# Single and paired replacements in a nanobody against a CBS domain-containing protein

The target is a CBS domain-containing protein.

Target sequence: MRVKDIMHNVTKISSDVVVSEAASIMDQKQVGSMLVEKDDKIVGIMTEKDILKKIVAKGKNPDVLRVKDIMSYPIITIDANEHILGASRKLDKHRIRRLIVIENKKIIGKVTSNSISRNLKYSLAKYGSVYTRPEY

Starting nanobody sequence: QVQLQESGGGLVQAGGSLRLSCAASGTTISDYILGWYRQAPGKEREFVATINIFGNTKYADSVKGRFTISRDNAKNTVYLQMNSLKPEDTAVYYCAVLDRVFGPILYWGQGTQVTVSS

Folding the sequences together gives this model.
Amino acid sequence: MRVKDIMHNVTKISSDVVVSEAASIMDQKQVGSMLVEKDDKIVGIMTEKDILKKIVAKGKNPDVLRVKDIMSYPIITIDANEHILGASRKLDKHRIRRLIVIENKKIIGKVTSNSISRNLKYSLAKYGSVYTRPEY
Amino acid sequence: QVQLQESGGGLVQAGGSLRLSCAASGTTISDYILGWYRQAPGKEREFVATINIFGNTKYADSVKGRFTISRDNAKNTVYLQMNSLKPEDTAVYYCAVLDRVFGPILYWGQGTQVTVSS
Repeated sequence: MRVKDIMHNVTKISSDVVVSEAASIMDQKQVGSMLVEKDDKIVGIMTEKDILKKIVAKGKNPDVLRVKDIMSYPIITIDANEHILGASRKLDKHRIRRLIVIENKKIIGKVTSNSISRNLKYSLAKYGSVYTRPEY
Repeated sequence: QVQLQESGGGLVQAGGSLRLSCAASGTTISDYILGWYRQAPGKEREFVATINIFGNTKYADSVKGRFTISRDNAKNTVYLQMNSLKPEDTAVYYCAVLDRVFGPILYWGQGTQVTVSS
């Protein structure tokens, strides 16, 4: 099972958006990360962890600071043809929850630790019982 | 063709300061991440500092609070202010231009020797 088989689309946001609006967009779209753009070019990534560590934990004002002030760089990536176990090891090595998927030097998606785990569980459940409730 | 020329290295006593400069030609640096790396004899080249297009900085733990990276896009130049220098800071220092998205190093400088005597 390759990374490209389980990847999701990426949400993009301007580097100039205020953090409170960016957080609202993350909530509305139910995403934990967004690619950051400046002049239609990717410049970084903003995550829930960035907001927690750089705004909330520091007592900073999310209505004043912008995405470019707290985003992460450079972006940690994985090749689309890598195996999902290789992606899992890379997530663990960098202590991150998501990788940006690249193919031919272009960003084509993202993969998360949750999507790896869910797709492995789905594969195992396909060969298992209809009932998943443990018996006592 | 892209060239990166470091200057400002030399011999300094422990506790002293140096300011490294790196002038770029053949490209404009405004759209790139800029970095400083160093290599001591017998060791691998190691990360020192980066600065992105917005001025956000990262530092290696060993230099944090002592070194300051800065950029001047109008002069096409990146700087490293090194304060409170220690003998373990002795190395060849390289400036680098990195891809702004993925971070692989696209261009290396020639290197400048920094020697910190006790």

All structures, gains, losses and neutral effects described here are computed, not measured.

## Step 1: N52Q

For binding the target, N52Q is predicted to be strongly detrimental. In the starting design, which serves as the baseline, binder Asn52 rests against target Tyr73. With glutamine, the complex cannot be modelled reliably. The amide group is retained, so the extra length is a plausible cause.

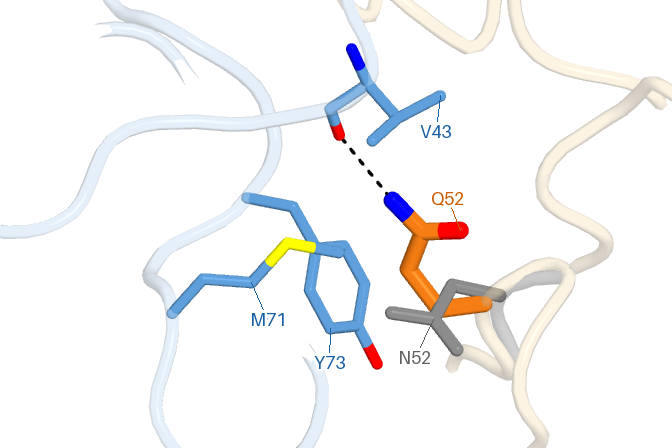
N52Q near target Val43, Met71 and Tyr73, with the old side chain gray, the new one orange and target residues blue. Throughout, dashed lines are the polar contacts of just the one model drawn; the text goes by what most predictions agree on, which may be fewer bonds.

## Step 2: F54N

The F54N variant is expected to bind much less tightly than the baseline. Binder Phe54 lies against target Ser15, Lys38, Val43, Lys68 and Met71, whereas the variant finds no dependable placement. A small amide probably cannot cover the nonpolar surface offered by valine, methionine and the lysine stems.

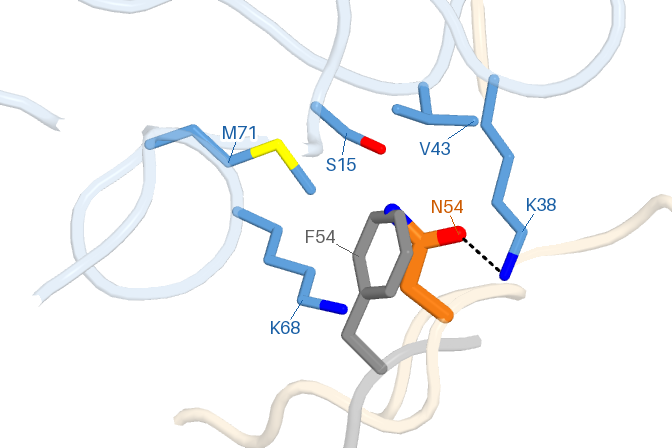
F54N among target Ser15, Lys38, Val43, Lys68 and Met71.

## Step 3: V101D

V101D brings a predicted loss in complex formation. Binder Val101 touches target Ile42 and shares a backbone hydrogen bond with target Ile75. The variant's binding mode is uncertain, but placing a carboxylate beside these isoleucines likely costs it favorable contact with water.

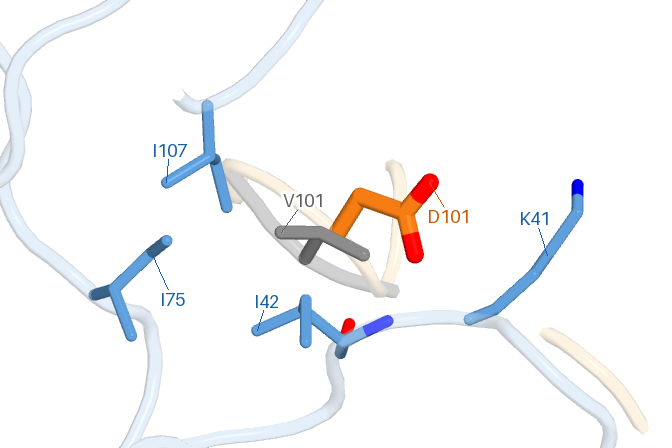
V101D near target Lys41, Ile42, Ile75 and Ile107.

## Step 4: V101A

V101A looks like a large improvement in the modelling and becomes the baseline. Alanine keeps the contact with target Ile42 and the backbone bond to Ile75, and adds target Val43. Binder Phe102 meanwhile trades target Ile102 for Ile75. A smaller, still nonpolar side chain may let the CDR3 loop settle more comfortably.

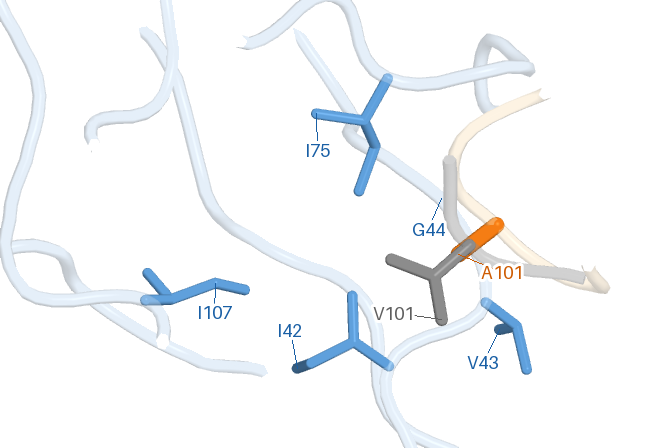
V101A with target Ile42, Val43, Gly44, Ile75 and Ile107.

## Step 5: T57I/R100S

The pair T57I/R100S is computed to fall far short of the baseline. Binder position 57 only grazes target Tyr73, before and after. Binder Arg100 lies along target Lys41 and hydrogen-bonds to the Ile42 backbone, while serine merely brushes Ile42.

Elsewhere, binder Asn56 gains a hydrogen bond to the target Lys68 backbone, but binder Asp31 loses its salt bridge to target Lys41, and binder Thr50 loses a hydrogen bond to target Tyr73. Removing arginine seems the likelier cause, though neither replacement is tested alone.

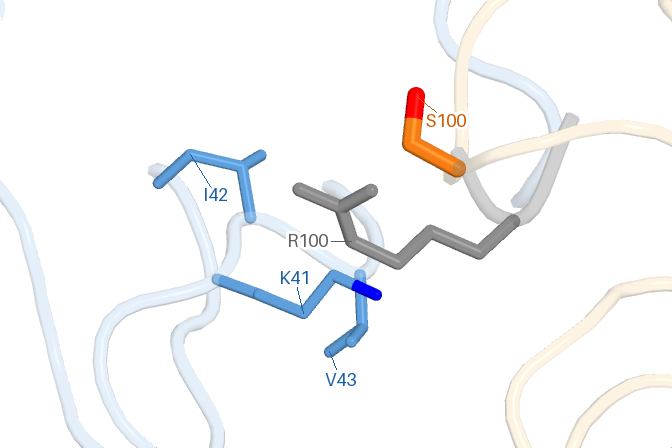
R100S beside target Lys41, Ile42 and Val43.

## Step 6: R100K/F102K

Carrying R100K/F102K, the binder greatly underperforms the baseline in predicted binding. Originally, binder Arg100 engages target Lys41 and Ile42, and binder Phe102 covers target Ile75, Thr77 and Ile107. The variant yields no trustworthy arrangement. Lysine lacks arginine's branched hydrogen-bonding group at 100 and brings charge to a largely nonpolar patch at 102, and either could be responsible.

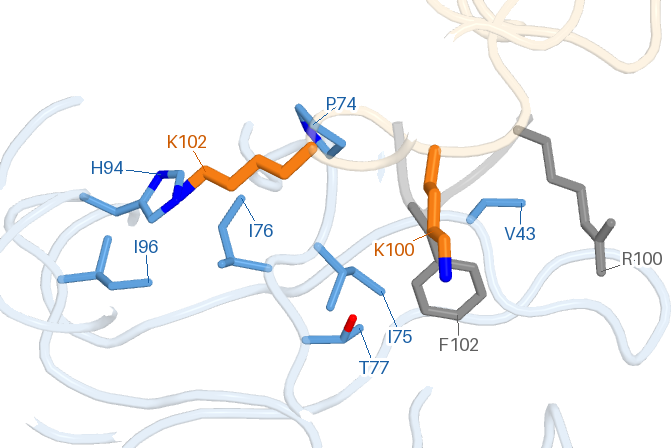
R100K/F102K laid onto the earlier design's pose, near target Val43, Pro74, Ile75, Thr77 and His94.

## Step 7: P104E

In terms of predicted binding, P104E is beneficial, and it joins V101A in the baseline. Neither proline nor glutamate makes lasting contact with the target, and binder Ala101 loses its contact with target Val43. The contacts do not explain the gain. Altered loop flexibility or general attraction to a lysine-rich target are possibilities.

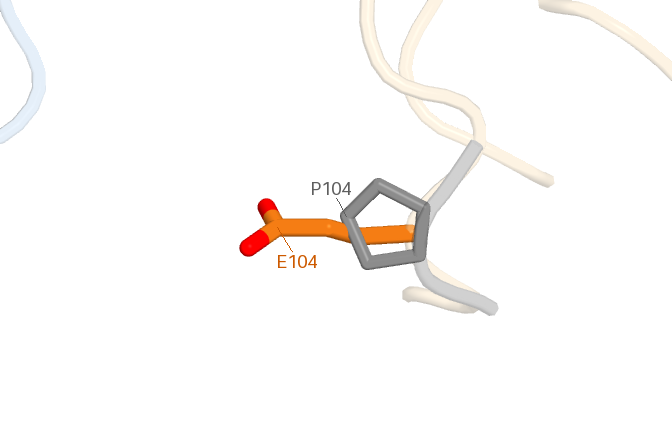
P104E, with no target residue close enough to be drawn.

## Step 8: G103R

The G103R variant is expected to bind far more weakly than the baseline. Glycine only skims target Pro74. Arginine presses against target Pro74 and His94, hydrogen-bonds to His94 and forms a backbone bond with Ile75. Binder Ile33 also reaches target Pro74, and binder Ala101 regains target Val43.

These added contacts do not account for the loss. The loop may depend on a backbone shape that glycine adopts more easily.

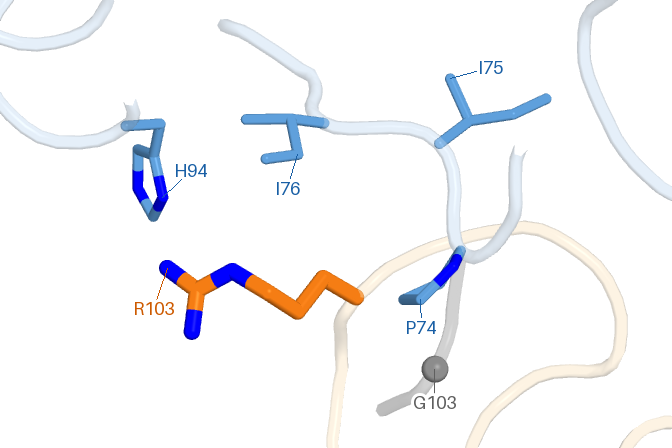
G103R with target Pro74, Ile75, Ile76 and His94.

## Step 9: T50I/F54Y

For T50I/F54Y, the computed consequence is a loss in binding. Binder Ile50 still touches target Tyr73 but lacks the backbone and side-chain hydrogen bonds that threonine makes to it. Binder Tyr54 retains most of phenylalanine's contacts and adds a hydrogen bond to target Ser15, yet both it and binder Ile53 lose target Val43. The new bond apparently does not offset what is lost, though the cost cannot be assigned to either replacement.

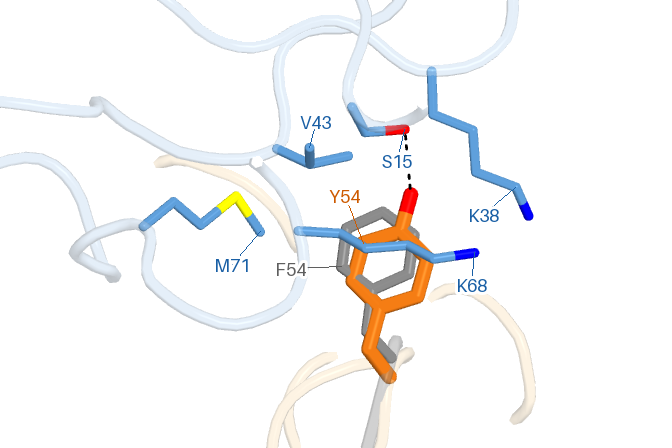
F54Y among target Ser15, Lys38, Val43, Lys68 and Met71.

## Step 10: I53L

I53L looks like a wash in the predictions, so the baseline keeps isoleucine. Both side chains sit against target Val43, suggesting that this contact tolerates different branching in a nonpolar residue of equal size.

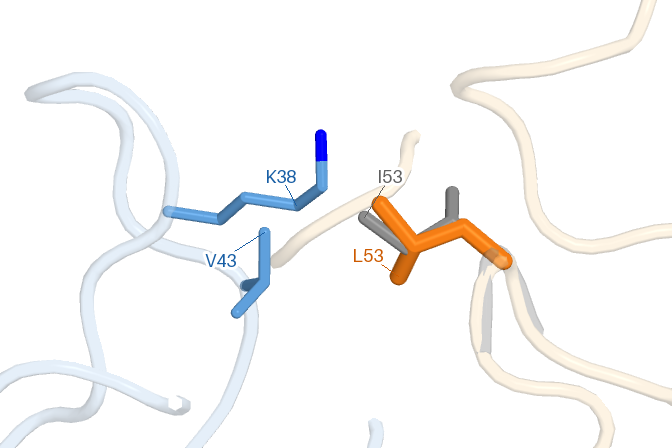
I53L beside target Lys38 and Val43.

## Step 11: N52K

Set against the baseline, N52K is predicted to fare far worse. Binder Asn52 leans on target Tyr73, while the lysine variant has no well-defined binding mode. Neutral glutamine also does poorly here, so excess length is a simpler explanation than charge alone.

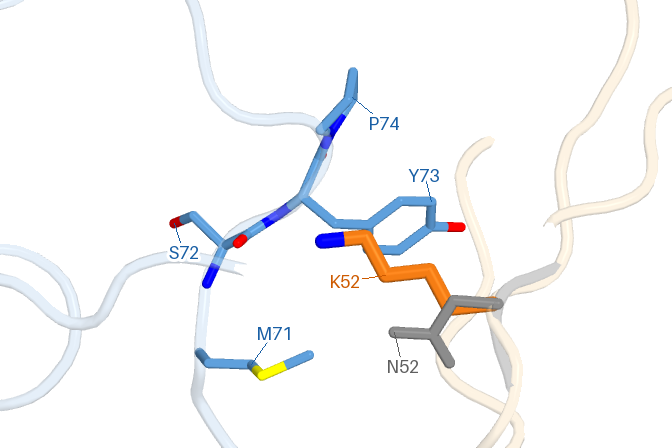
N52K laid onto the earlier design's pose, near target Met71, Ser72, Tyr73 and Pro74.

## Step 12: T50M/K58I

With T50M/K58I, the binder outperforms the baseline in modelled binding, and both replacements carry forward. Each position gives up a side-chain hydrogen bond to target Tyr73 but stays in contact with it, and binder Met50 keeps its backbone bond. Binder Asn52 gains a bond from its own backbone to Tyr73, and binder Ala101 again meets target Val43. A more nonpolar enclosure may suit the tyrosine ring, but the credit belongs to the pair.

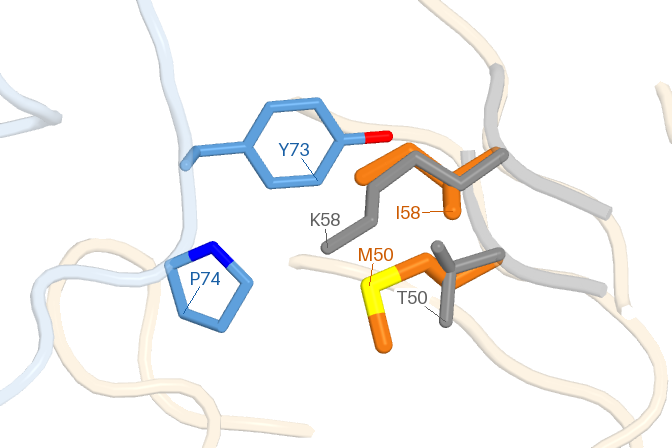
T50M/K58I with target Tyr73 and Pro74.

## Step 13: F54Q/I58T

As far as predicted affinity goes, F54Q/I58T is severely detrimental. In the baseline, binder Phe54 covers the patch around target Val43 and Met71, and binder Ile58 flanks target Tyr73. The variant cannot be placed with confidence. Both replacements remove nonpolar surface, which could weaken either region.

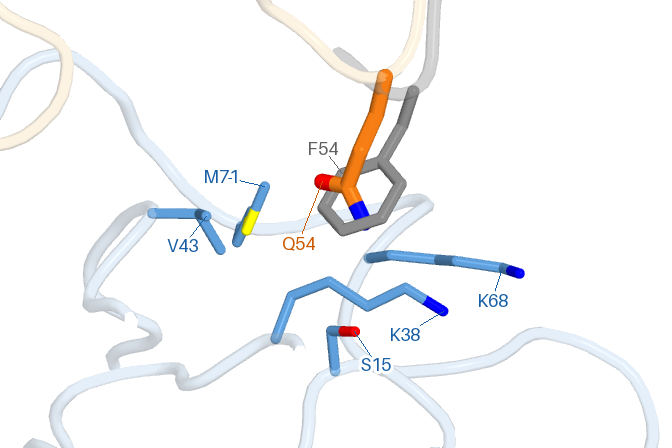
F54Q among target Ser15, Lys38, Val43, Lys68 and Met71.

## Step 14: F54S

The F54S variant is expected to hold the target much less tightly than the baseline does. No reliable complex emerges, and serine is presumably too small and polar to replace the ring against target Ser15, Lys38, Val43, Lys68 and Met71. This agrees with the result for asparagine.

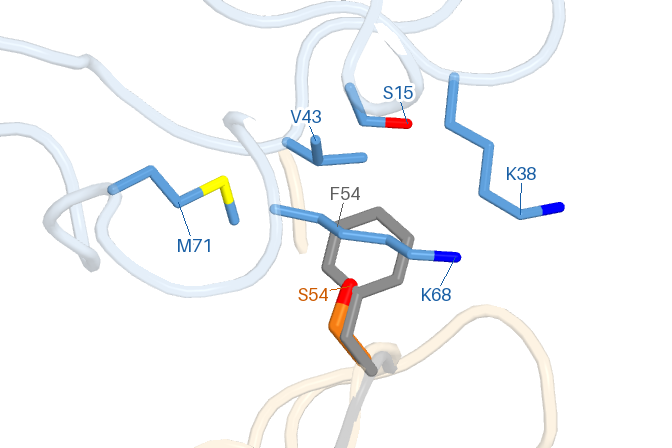
F54S laid onto the earlier design's pose, among target Ser15, Lys38, Val43, Lys68 and Met71.

## Step 15: I58K/A101V

I58K/A101V, which restores two starting residues, gives a predicted loss in complex formation. Binder Lys58 recovers its hydrogen bond to the target Tyr73 backbone. Binder Val101 keeps target Ile42 and Ile75 but loses Val43, as does binder Ile53. Hydrogen bonds from binder Met50 to target Tyr73 and from binder Asn56 to target Lys68 also disappear. The result fits alanine's advantage in step 4, although it does not isolate position 58.

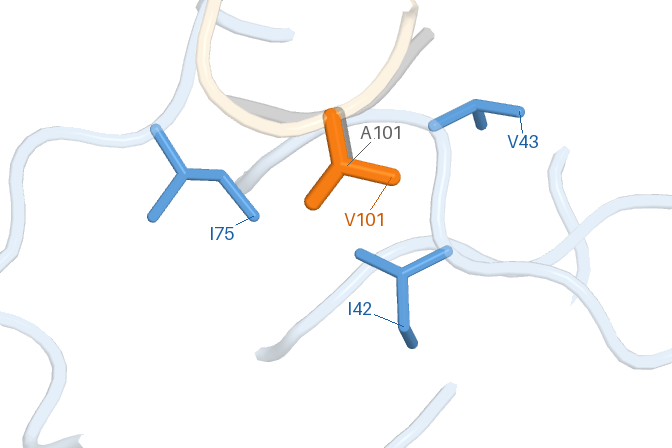
A101V with target Ile42, Val43 and Ile75.

## The final design

The best design carries T50M/K58I/V101A/P104E. It is predicted to bind far better than the starting nanobody, and its interface is modelled with confidence.

Final sequence: QVQLQESGGGLVQAGGSLRLSCAASGTTISDYILGWYRQAPGKEREFVAMINIFGNTIYADSVKGRFTISRDNAKNTVYLQMNSLKPEDTAVYYCAVLDRAFGEILYWGQGTQVTVSS

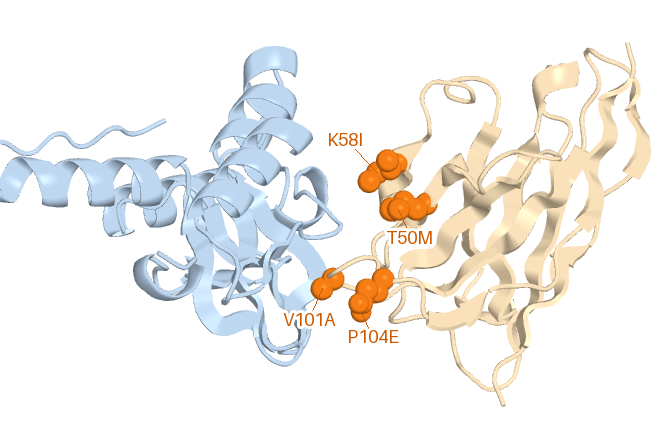
The whole final complex, with the target pale blue, the binder pale orange and side chains that differ from the start as orange spheres.

## What this target wants from a binder

Around target Tyr73, a loop residue, the predictions favor nonpolar packing supported by backbone hydrogen bonds. Binder Ile33, Met50, Asn52 and Ile58 surround it, and the backbones of binder Met50, Asn52 and Asn56 bond to it. Met50 and Ile58 are favored together, while position 52 prefers short asparagine to glutamine or lysine.

On the patch around target Val43 and Met71, they favor phenylalanine at binder position 54, with isoleucine or leucine at 53. Tyrosine at 54 is tested only in a pair, so its own effect is unresolved.

In CDR3, the favored design has Arg100 bonding to the target Ile42 backbone, small Ala101 pairing its backbone with target Ile75, and Phe102 covering target Ile75, Thr77, Ile102 and Ile107. Support for Arg100 and Phe102 comes only from paired replacements. Binder Gly103 and Glu104 are preferred for reasons the contacts leave open.

The predictions argue against small polar residues at binder position 54, longer side chains at 52, added bulk or negative charge at 101, and arginine at 103. They also caution against choosing a replacement merely because it adds hydrogen bonds or contacts.